User: The target is enterobactin synthase component D from Oceanimonas: MFTLTKSHWPCLAGTTLVTSRFHPVALTEADFARQGIPFPPALQQALPKRRAEFMAGRLCAGEALWRLGGQRQIPAMGPARAPCWPPGFTGSISHSDTHAAALVARSQDYDALGLDIEPCLTDEKAAALIPALLTANERARLTSSSSRLGYTVTLVFSLKESLYKALYPLTGRHFYFEDAEVTALGNGRARLRLLTHLNKHWPAGTQVNALYCRHGEQLMTLVAIAADKDKRSVRHKDQNDPHS

The starting minibinder is: MAYSIKLKELLEKMEKIEKNPEEVIKELEKLVKAMEDKEVREEVSVELLFVLIVVKVLAYMAKIDGDEEKAKKLEEALEKAFKVLDEKEEEEEE

Here is the predicted structure of the unmutated complex.
Amino acid sequence: MFTLTKSHWPCLAGTTLVTSRFHPVALTEADFARQGIPFPPALQQALPKRRAEFMAGRLCAGEALWRLGGQRQIPAMGPARAPCWPPGFTGSISHSDTHAAALVARSQDYDALGLDIEPCLTDEKAAALIPALLTANERARLTSSSSRLGYTVTLVFSLKESLYKALYPLTGRHFYFEDAEVTALGNGRARLRLLTHLNKHWPAGTQVNALYCRHGEQLMTLVAIAADKDKRSVRHKDQNDPHS
Amino acid sequence: MAYSIKLKELLEKMEKIEKNPEEVIKELEKLVKAMEDKEVREEVSVELLFVLIVVKVLAYMAKIDGDEEKAKKLEEALEKAFKVLDEKEEEEEE
């Protein structure tokens, strides 16, 4: 039912990406137990689709952690429904109706990861969302060049979602689609700019690089925030001896 | 939370609430009030953020449609919600 595929994102050293294709099926708590996945109370009353998406994401995360660190570990559901990553690791999980993905890395290498997977919108649905999702500059770019409205709007949404997922754990600040702007796209690489102040480390005008690719009929996007060397209070015991 | 704001879910919620801004405003107000209970605040904040995004999208759509009364109601609800949320963040710093 769940097919796990190990992948590498070529430009992201030190990360592990696992994806899964799945079909919505009715899953029981026993199915979770057989996979070694803690069944969160939030899923007690969830639709079958929600249970399948959760299991697929956690299967991807467990496989990715095993490949990266040598031990299969399944993140529990934590506060605000965020995954609880094991000590020394960070990551992001995303899913659609038919696909799930987990990207993991060591926290010494990355402060945060944001990952998003979305099926492409139709042109009609994309048009309806432009006013809410895109800035004026982004809209002007569409009118001058794009004939693939569904693809482009989906991509802008997904990039902004990945940005939010990466920056929220670092800042504790909510921000919205008009608070960020995609300023460059091409060859699987994107650049976004914050249009709002989040904190002293993330002021308005800050630029963030992102990656994107197609995965079948899905778009995947990613924001990765490299570890800040000045965070040595967490890492000054990296001197690896004895068991710090 | 924001880990699962999916495009499909956003579209579905917009379609379900399109006709009645009062319903979504009531939902927003209920969630903002629930943020007062510190024991559930983290879980409520996930749903609240989702509803804030929906209300913001609906306000933009109302402006485009020229329905200034609907847009104003939705914008006022957003402003009220953010004032309460900003006050709660200040309290937590203390």
């Amino acid at each position: 039912m769940f097919t796990l595929t190990k992948s590498h994102w070529p430009c992201l050293a030190g990360t592990t990406l696992v994806t899964s294709r799945f079909h919505p099926v009715a899953l029981t708590e026993a199915d979770f137990a057989r996979q070694g996945i803690p069944f969160p109370p939030a899923l007690q009353q969830a639709l079958p689709k929600r249970r399948a998406e959760f299991m697929a994401g956690r299967l991807c995360a467990g496989e990715a952690l095993w490949r990266l660190g040598g031990q299969r570990q399944i993140p529990a559901m934590g506060p605000a429904r965020a995954p609880c990553w094991p000590p020394g690791f960070t990551g992001s999980i995303s899913h659609s109706d038919t696909h799930a993905a987990a990207l993991v890395a060591r926290s010494q290498d990355y402060d945060a990861l944001g990952l998003d997977i979305e099926p492409c919108l139709t042109d009609e649905k994309a048009a309806a969302l432009i006013p809410a999702l895109l800035t004026a500059n982004e809209r002007a770019r569409l009118t001058s060049s794009s004939s693939r409205l569904g693809y482009t709007v989906t991509l802008v949404f997904s990039l902004k979602e990945s940005l939010y997922k990466a920056l929220y754990p670092l800042t504790g600040r909510h921000f919205y689609f008009e608070d960020a702007e995609v300023t460059a796209l091409g060859n699987g690489r994107a650049r976004l700019r914050l249009l709002t102040h989040l904190n002293k480390h993330w002021p308005a005008g800050t630029q963030v690089n992102a990656l994107y690719c197609r995965h079948g009929e899905q778009l995947m996007t990613l924001v990765a925030i490299a570890a800040d060397k000045d965070k040595r209070s967490v890492r000054h015991k990296d001197q690896n001896d004895p068991h710090s | 939370m924001a880990y699962s704001i999916k495009l499909k879910e956003l579209l579905e919620k917009m379609e379900k609430i399109e006709k009645n801004p009062e319903e979504v405003i009531k939902e927003l107000e209920k969630l903002v009030k629930a943020m007062e209970d510190k024991e559930v605040r983290e879980e409520v904040s996930v749903e609240l953020l989702f509803v804030l995004i929906v209300v913001k999208v609906l306000a933009y759509m109302a402006k485009i449609d020229g329905d200034e009364e609907k847009a104003k109601k939705l914008e006022e609800a957003l402003e009220k919600a953010f004032k309460v949320l900003d006050e709660k963040e200040e309290e937590e710093e203390e």

Where do they meet?

Reply: The binder's N-terminal loop and first helix lie along target S94, H95, D116 to E118, L129 and F157. Its third and fourth helices meet the target around A132 and R173 to E178. All structures, and every gain, loss or neutral effect, are computed estimates rather than measurements.

User: Does M1W/L11V in the binder leave predicted binding unchanged?

Reply: Yes, essentially unchanged. Binder residue 1 only grazes the target, at Y168 before and K165 after. The shorter V11 keeps target K125 but loses L129. The starting design remains the current lead.

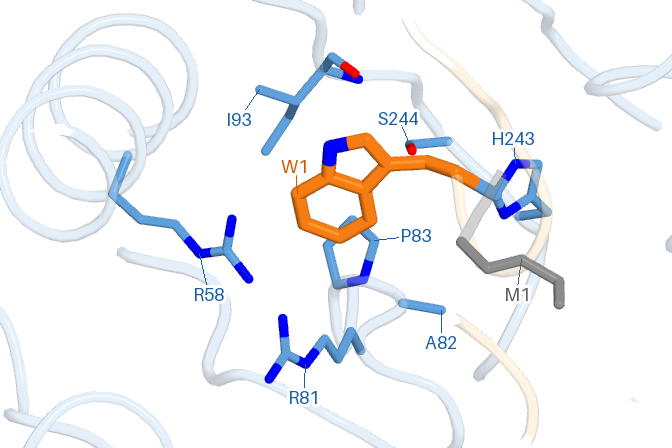
M1W near target R81, A82 and P83, with the old binder overlaid on the new pose, the old side chain gray, the new one orange and target residues blue. The close-ups each come from a single predicted structure, whose polar contacts are dashed; the discussion ignores those that don't recur across predictions.

User: What happens to binding with A2L/L7F?

Reply: Predicted binding deteriorates, and the mutant cannot be placed reliably. Binder A2 only skims target K165, whereas L7 nestles among target L121, L129, T154 and F157. A ring may be too bulky there, but the two substitutions aren't separated.

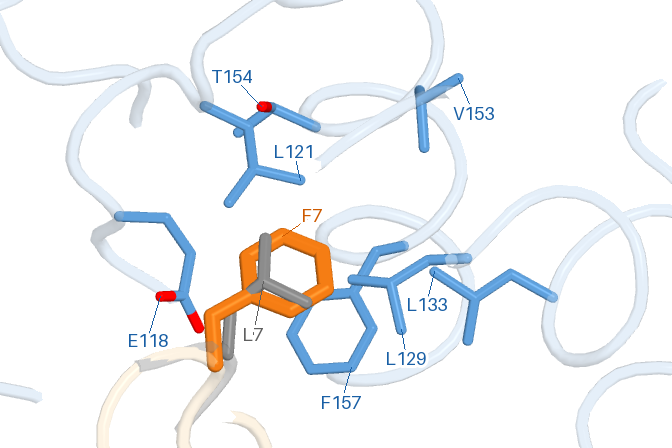
L7F among target L121, L129, T154 and F157.

User: Is L85I deleterious?

Reply: No, it is predicted to be neutral. Neither side chain, on the binder's fourth helix, keeps contact with the target. The current lead stays.

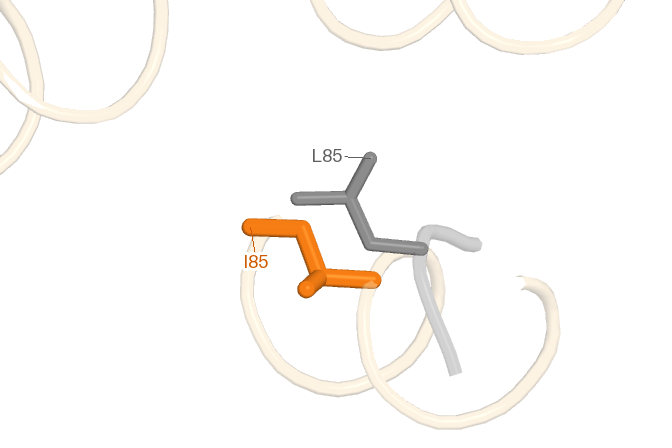
L85I, with no target residue near enough to draw.

User: Would you expect F82K/L85I to loosen the binder's hold?

Reply: No, the modelled hold tightens, making this the current lead. Binder F82 rested on target Y176; K82 instead forms a salt bridge with target D179, while I85 brushes Y176. Binder M1 and I5 also gain contacts. Since L85I alone is neutral, the new charge pair is the likelier cause.

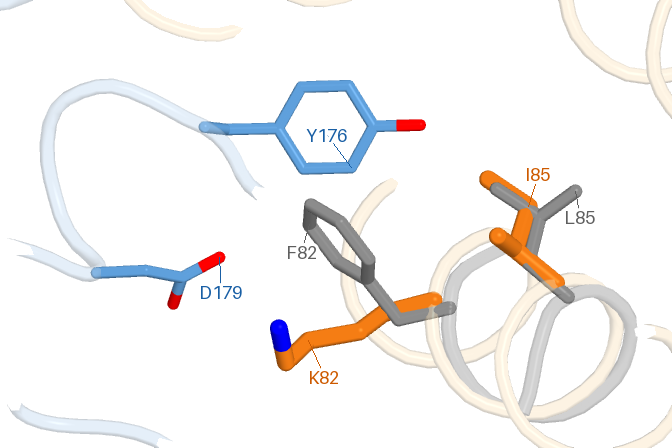
F82K/L85I beside target Y176 and D179, with the old binder overlaid on the new pose.

User: Does Y3I/K6Y leave predicted binding unchanged?

Reply: No, it drops sharply, with no dependable pose. Binder Y3 lay against target A80. Binder K6 bridged the target's acidic D116 and E118 and hydrogen-bonded to S94 and the backbone of H95 and I117. Tyrosine lacks the charge for that network, a plausible cause, though Y3I may contribute.

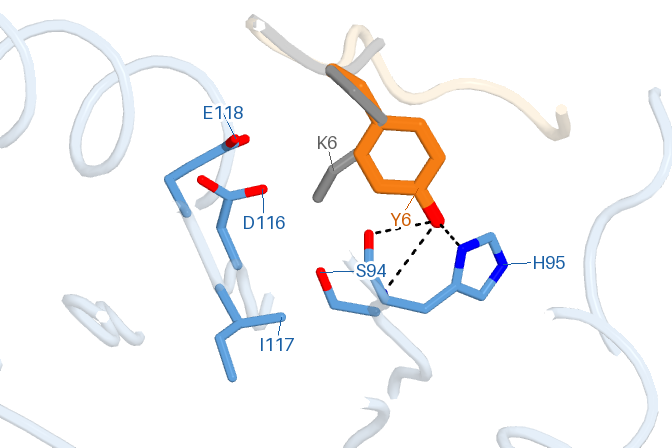
K6Y beside target S94, H95, D116 and E118.

User: What happens with S4W/K6W?

Reply: Predicted binding deteriorates badly, and no convincing complex emerges. Binder S4, which sat against target K165, becomes far bulkier, and K6 again loses its charge. Either could be responsible.

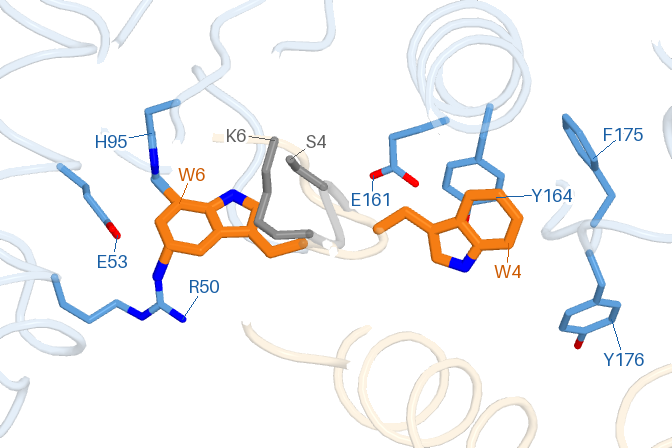
S4W/K6W near target H95, E161 and Y164.

User: Is I53L deleterious?

Reply: No, it is predicted to be advantageous and becomes the current lead. This residue on the binder's third helix keeps target F177 and trades A132 for L133, while binder L49 gains target H174. Leucine's shape may suit this nonpolar patch better, even though binder M1 loses backbone hydrogen bonds.

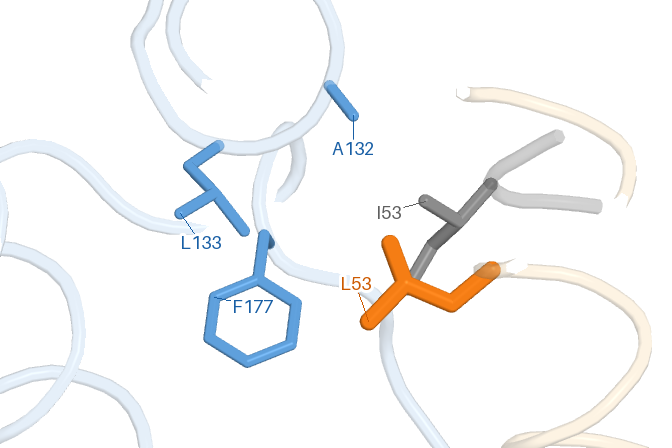
I53L beside target A132, L133 and F177.

User: Would you expect K6H to loosen the hold?

Reply: Yes, the computed hold loosens. Binder H6 retains only target H95, giving up S94, I117 and both salt bridges. Like the aromatic residues tried here, histidine is mostly uncharged, suggesting that this acidic spot needs lysine's flexible reach and positive tip.

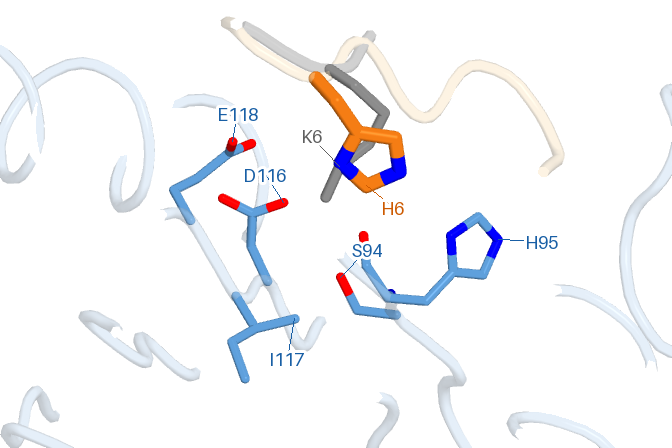
K6H beside target H95, D116 and E118.

User: Does L7Y/L11I leave predicted binding unchanged?

Reply: No, it falls steeply, and the binder's placement becomes uncertain. Binder L7 fitted against target E118, L121, T154 and F157, and L11 against K125 and L129. Both mutants with a ring at position 7 fare poorly, hinting at crowding, but each carries a second substitution.

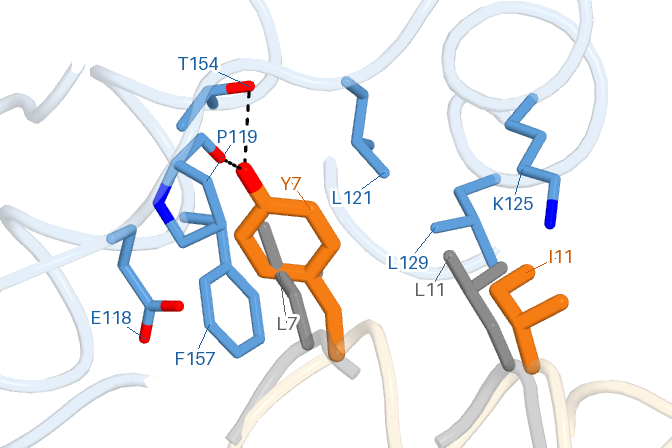
L7Y/L11I near target L121, K125, L129 and F157.

User: What happens with E42D?

Reply: Predicted binding deteriorates. Binder residue 42, on the third helix, merely grazes target Y168 before and A80 after. Binder S45 loses a hydrogen bond to target H174, but these contacts offer no clear explanation.

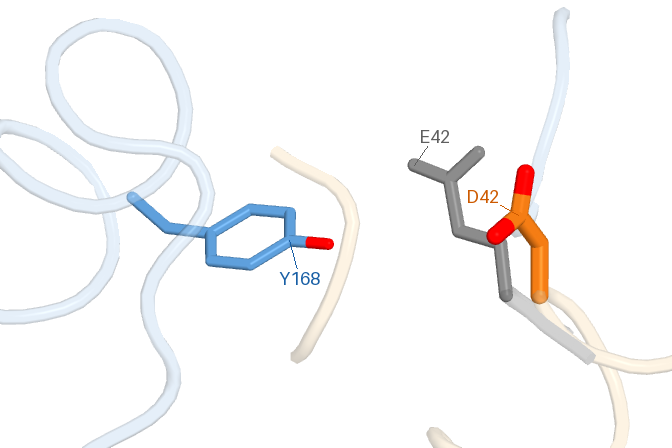
E42D near target Y168.

User: Is V57L deleterious?

Reply: Yes, in the prediction. On the binder's third helix, leucine keeps valine's contact with target L129 and adds A132. Extra contact need not mean a better fit; perhaps the space favors a smaller side chain.

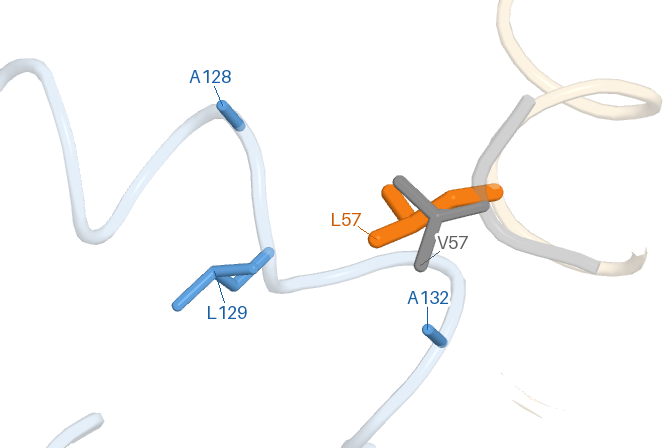
V57L beside target A128, L129 and A132.

User: Would you expect I5N to loosen the hold?

Reply: Yes, the modelled hold loosens greatly, leaving no trustworthy pose. In the binder's loop, I5 leaned on target F157 while its backbone hydrogen-bonded to E161. Polar asparagine is probably a poor partner for that aromatic surface.

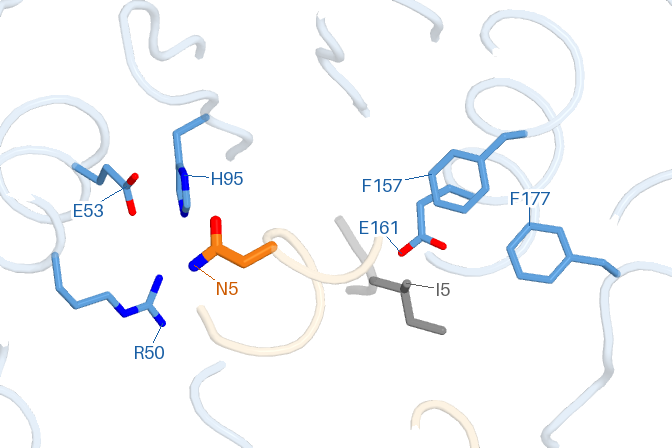
I5N near target F157, E161 and F177, with the mutant overlaid on the earlier pose.

User: Does S4G leave predicted binding unchanged?

Reply: No, it goes up, and this becomes the current lead. Binder S4 pressed against target E161 and K165; G4 instead makes a backbone hydrogen bond to E161. Binder M1 gains target K160, Y164 and a backbone pairing with F175. Having no side chain may let the loop settle more snugly.

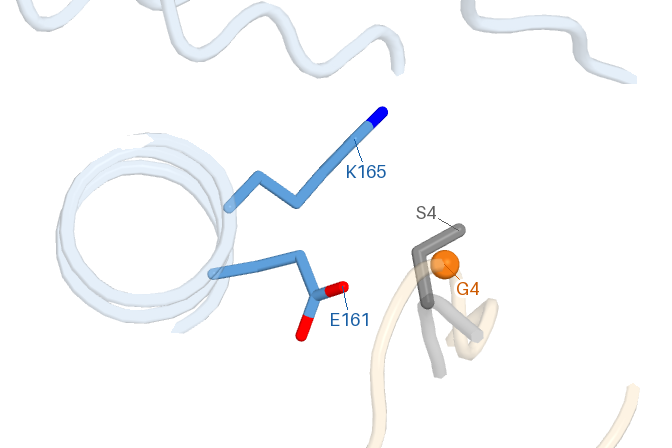
S4G beside target E161 and K165.

User: What happens with V57D?

Reply: Predicted binding deteriorates severely. Binder V57 covered target L129 and A132; D57 shifts to P131 and hydrogen-bonds to the A132 backbone. That probably cannot repay the cost of putting a charge against a nonpolar surface. Together with V57L, this suggests a spot for something both small and hydrophobic.

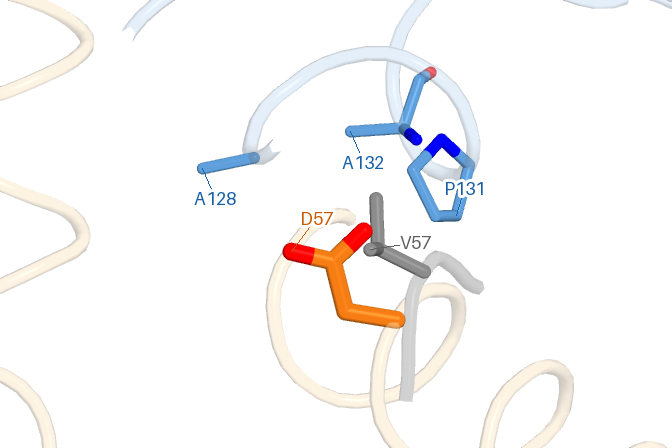
V57D beside target P131 and A132, with the old binder overlaid on the new pose.

User: Is K8S/L52M deleterious?

Reply: No, the pair is predicted to be advantageous and becomes the current lead. Binder K8 formed a salt bridge with target D97 but sat near the like-charged K49; S8 only brushes D97. Binder M52 lies on target Y176, as leucine did. Relieved repulsion or methionine's flexibility could explain the gain, and neither substitution is tested alone.

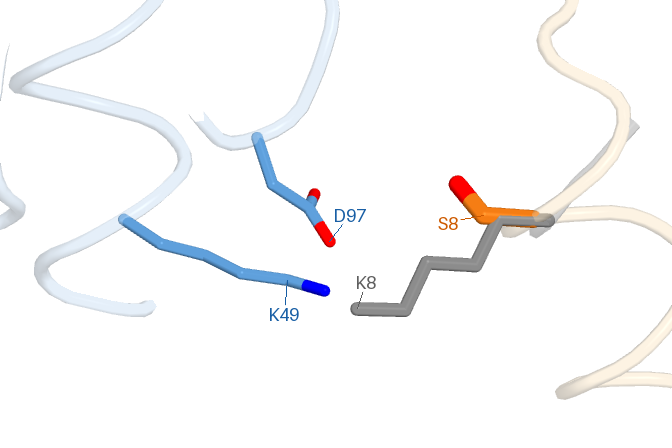
K8S beside target K49 and D97.

User: Would you expect Y3E to loosen the hold?

Reply: No, the computed hold is about the same, so the current lead stays. Binder residue 3 exchanges contacts with target A82 and K165 for a salt bridge with R50, while binder M1 loses backbone hydrogen bonds to target Y164 and F175. The gains and losses may cancel.

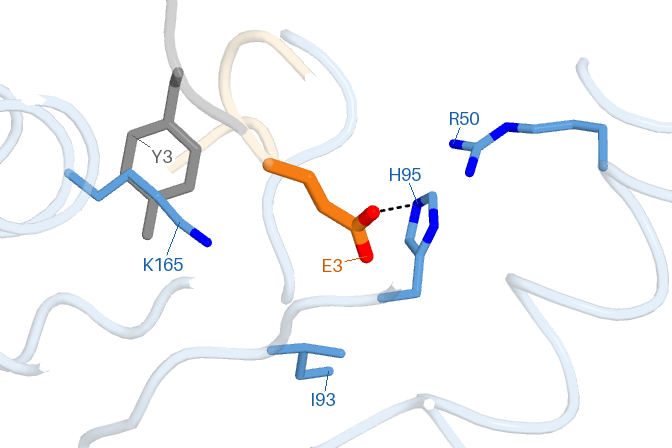
Y3E near target R50, H95 and K165, with the old binder overlaid on the new pose.

User: Does Y3E/I5L leave predicted binding unchanged?

Reply: No, it goes down. Binder E3 now hydrogen-bonds to target H95 and K165. Binder L5 keeps target E161 and F177 but loses F157, and M1 loses K160 and Y164. Since Y3E alone is neutral, I5L is the likelier cause. With I5N, it suggests that shape matters here as well as hydrophobicity.

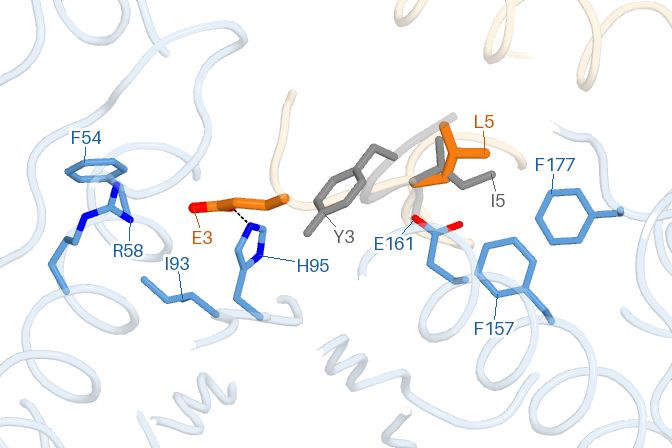
Y3E/I5L near target H95, F157, E161 and F177, with the old binder overlaid on the new pose.

User: What happens with I64E?

Reply: Predicted binding stays level. Neither residue, on the binder's third helix, has lasting contact with the target, which may be why the charge is tolerated. The current lead stays.

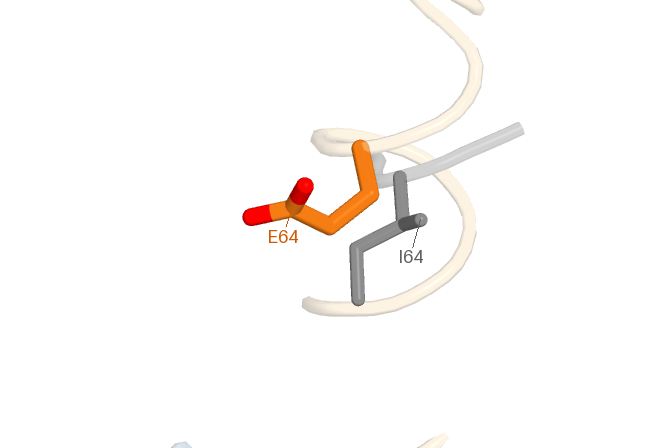
I64E, with no target residue near enough to draw.

User: Which design comes out best overall?

Reply: The one carrying S4G/K8S/L52M/I53L/F82K/L85I, predicted to bind far better than the start, with a confidently modelled interface: MAYGIKLSELLEKMEKIEKNPEEVIKELEKLVKAMEDKEVREEVSVELLFVMLVVKVLAYMAKIDGDEEKAKKLEEALEKAKKVIDEKEEEEEE

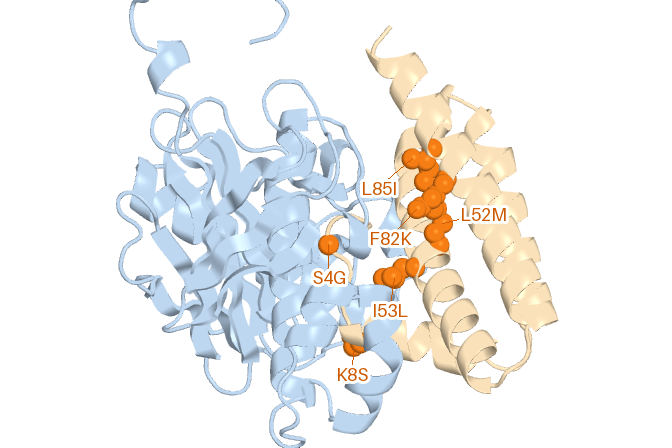
The final complex, with the target pale blue, the binder pale orange and side chains that differ from the start as orange spheres.

User: What does this target want from a binder?

Reply: The predictions favor a closely fitted N-terminal segment: glycine at binder position 4 beside target E161, isoleucine at 5 against target F157 and F177, and lysine at 6 pairing with target D116 and E118. Leucine at 7, against target L121, T154 and F157, also looks worth keeping.

On the binder's third helix, they favor leucine at 53 against target F177 and a compact valine at 57 against L129 and A132. Lysine at binder position 82 suits the target's acidic E178 and D179, pairing with E178 in the final model. Binder S8 and M52 are supported only as a pair, while positions 3, 64 and 85 tolerate the substitutions tried.

The predictions argue against rings at binder position 6 and probably 7, asparagine or leucine at 5, aspartate at 42, and added bulk or negative charge at 57.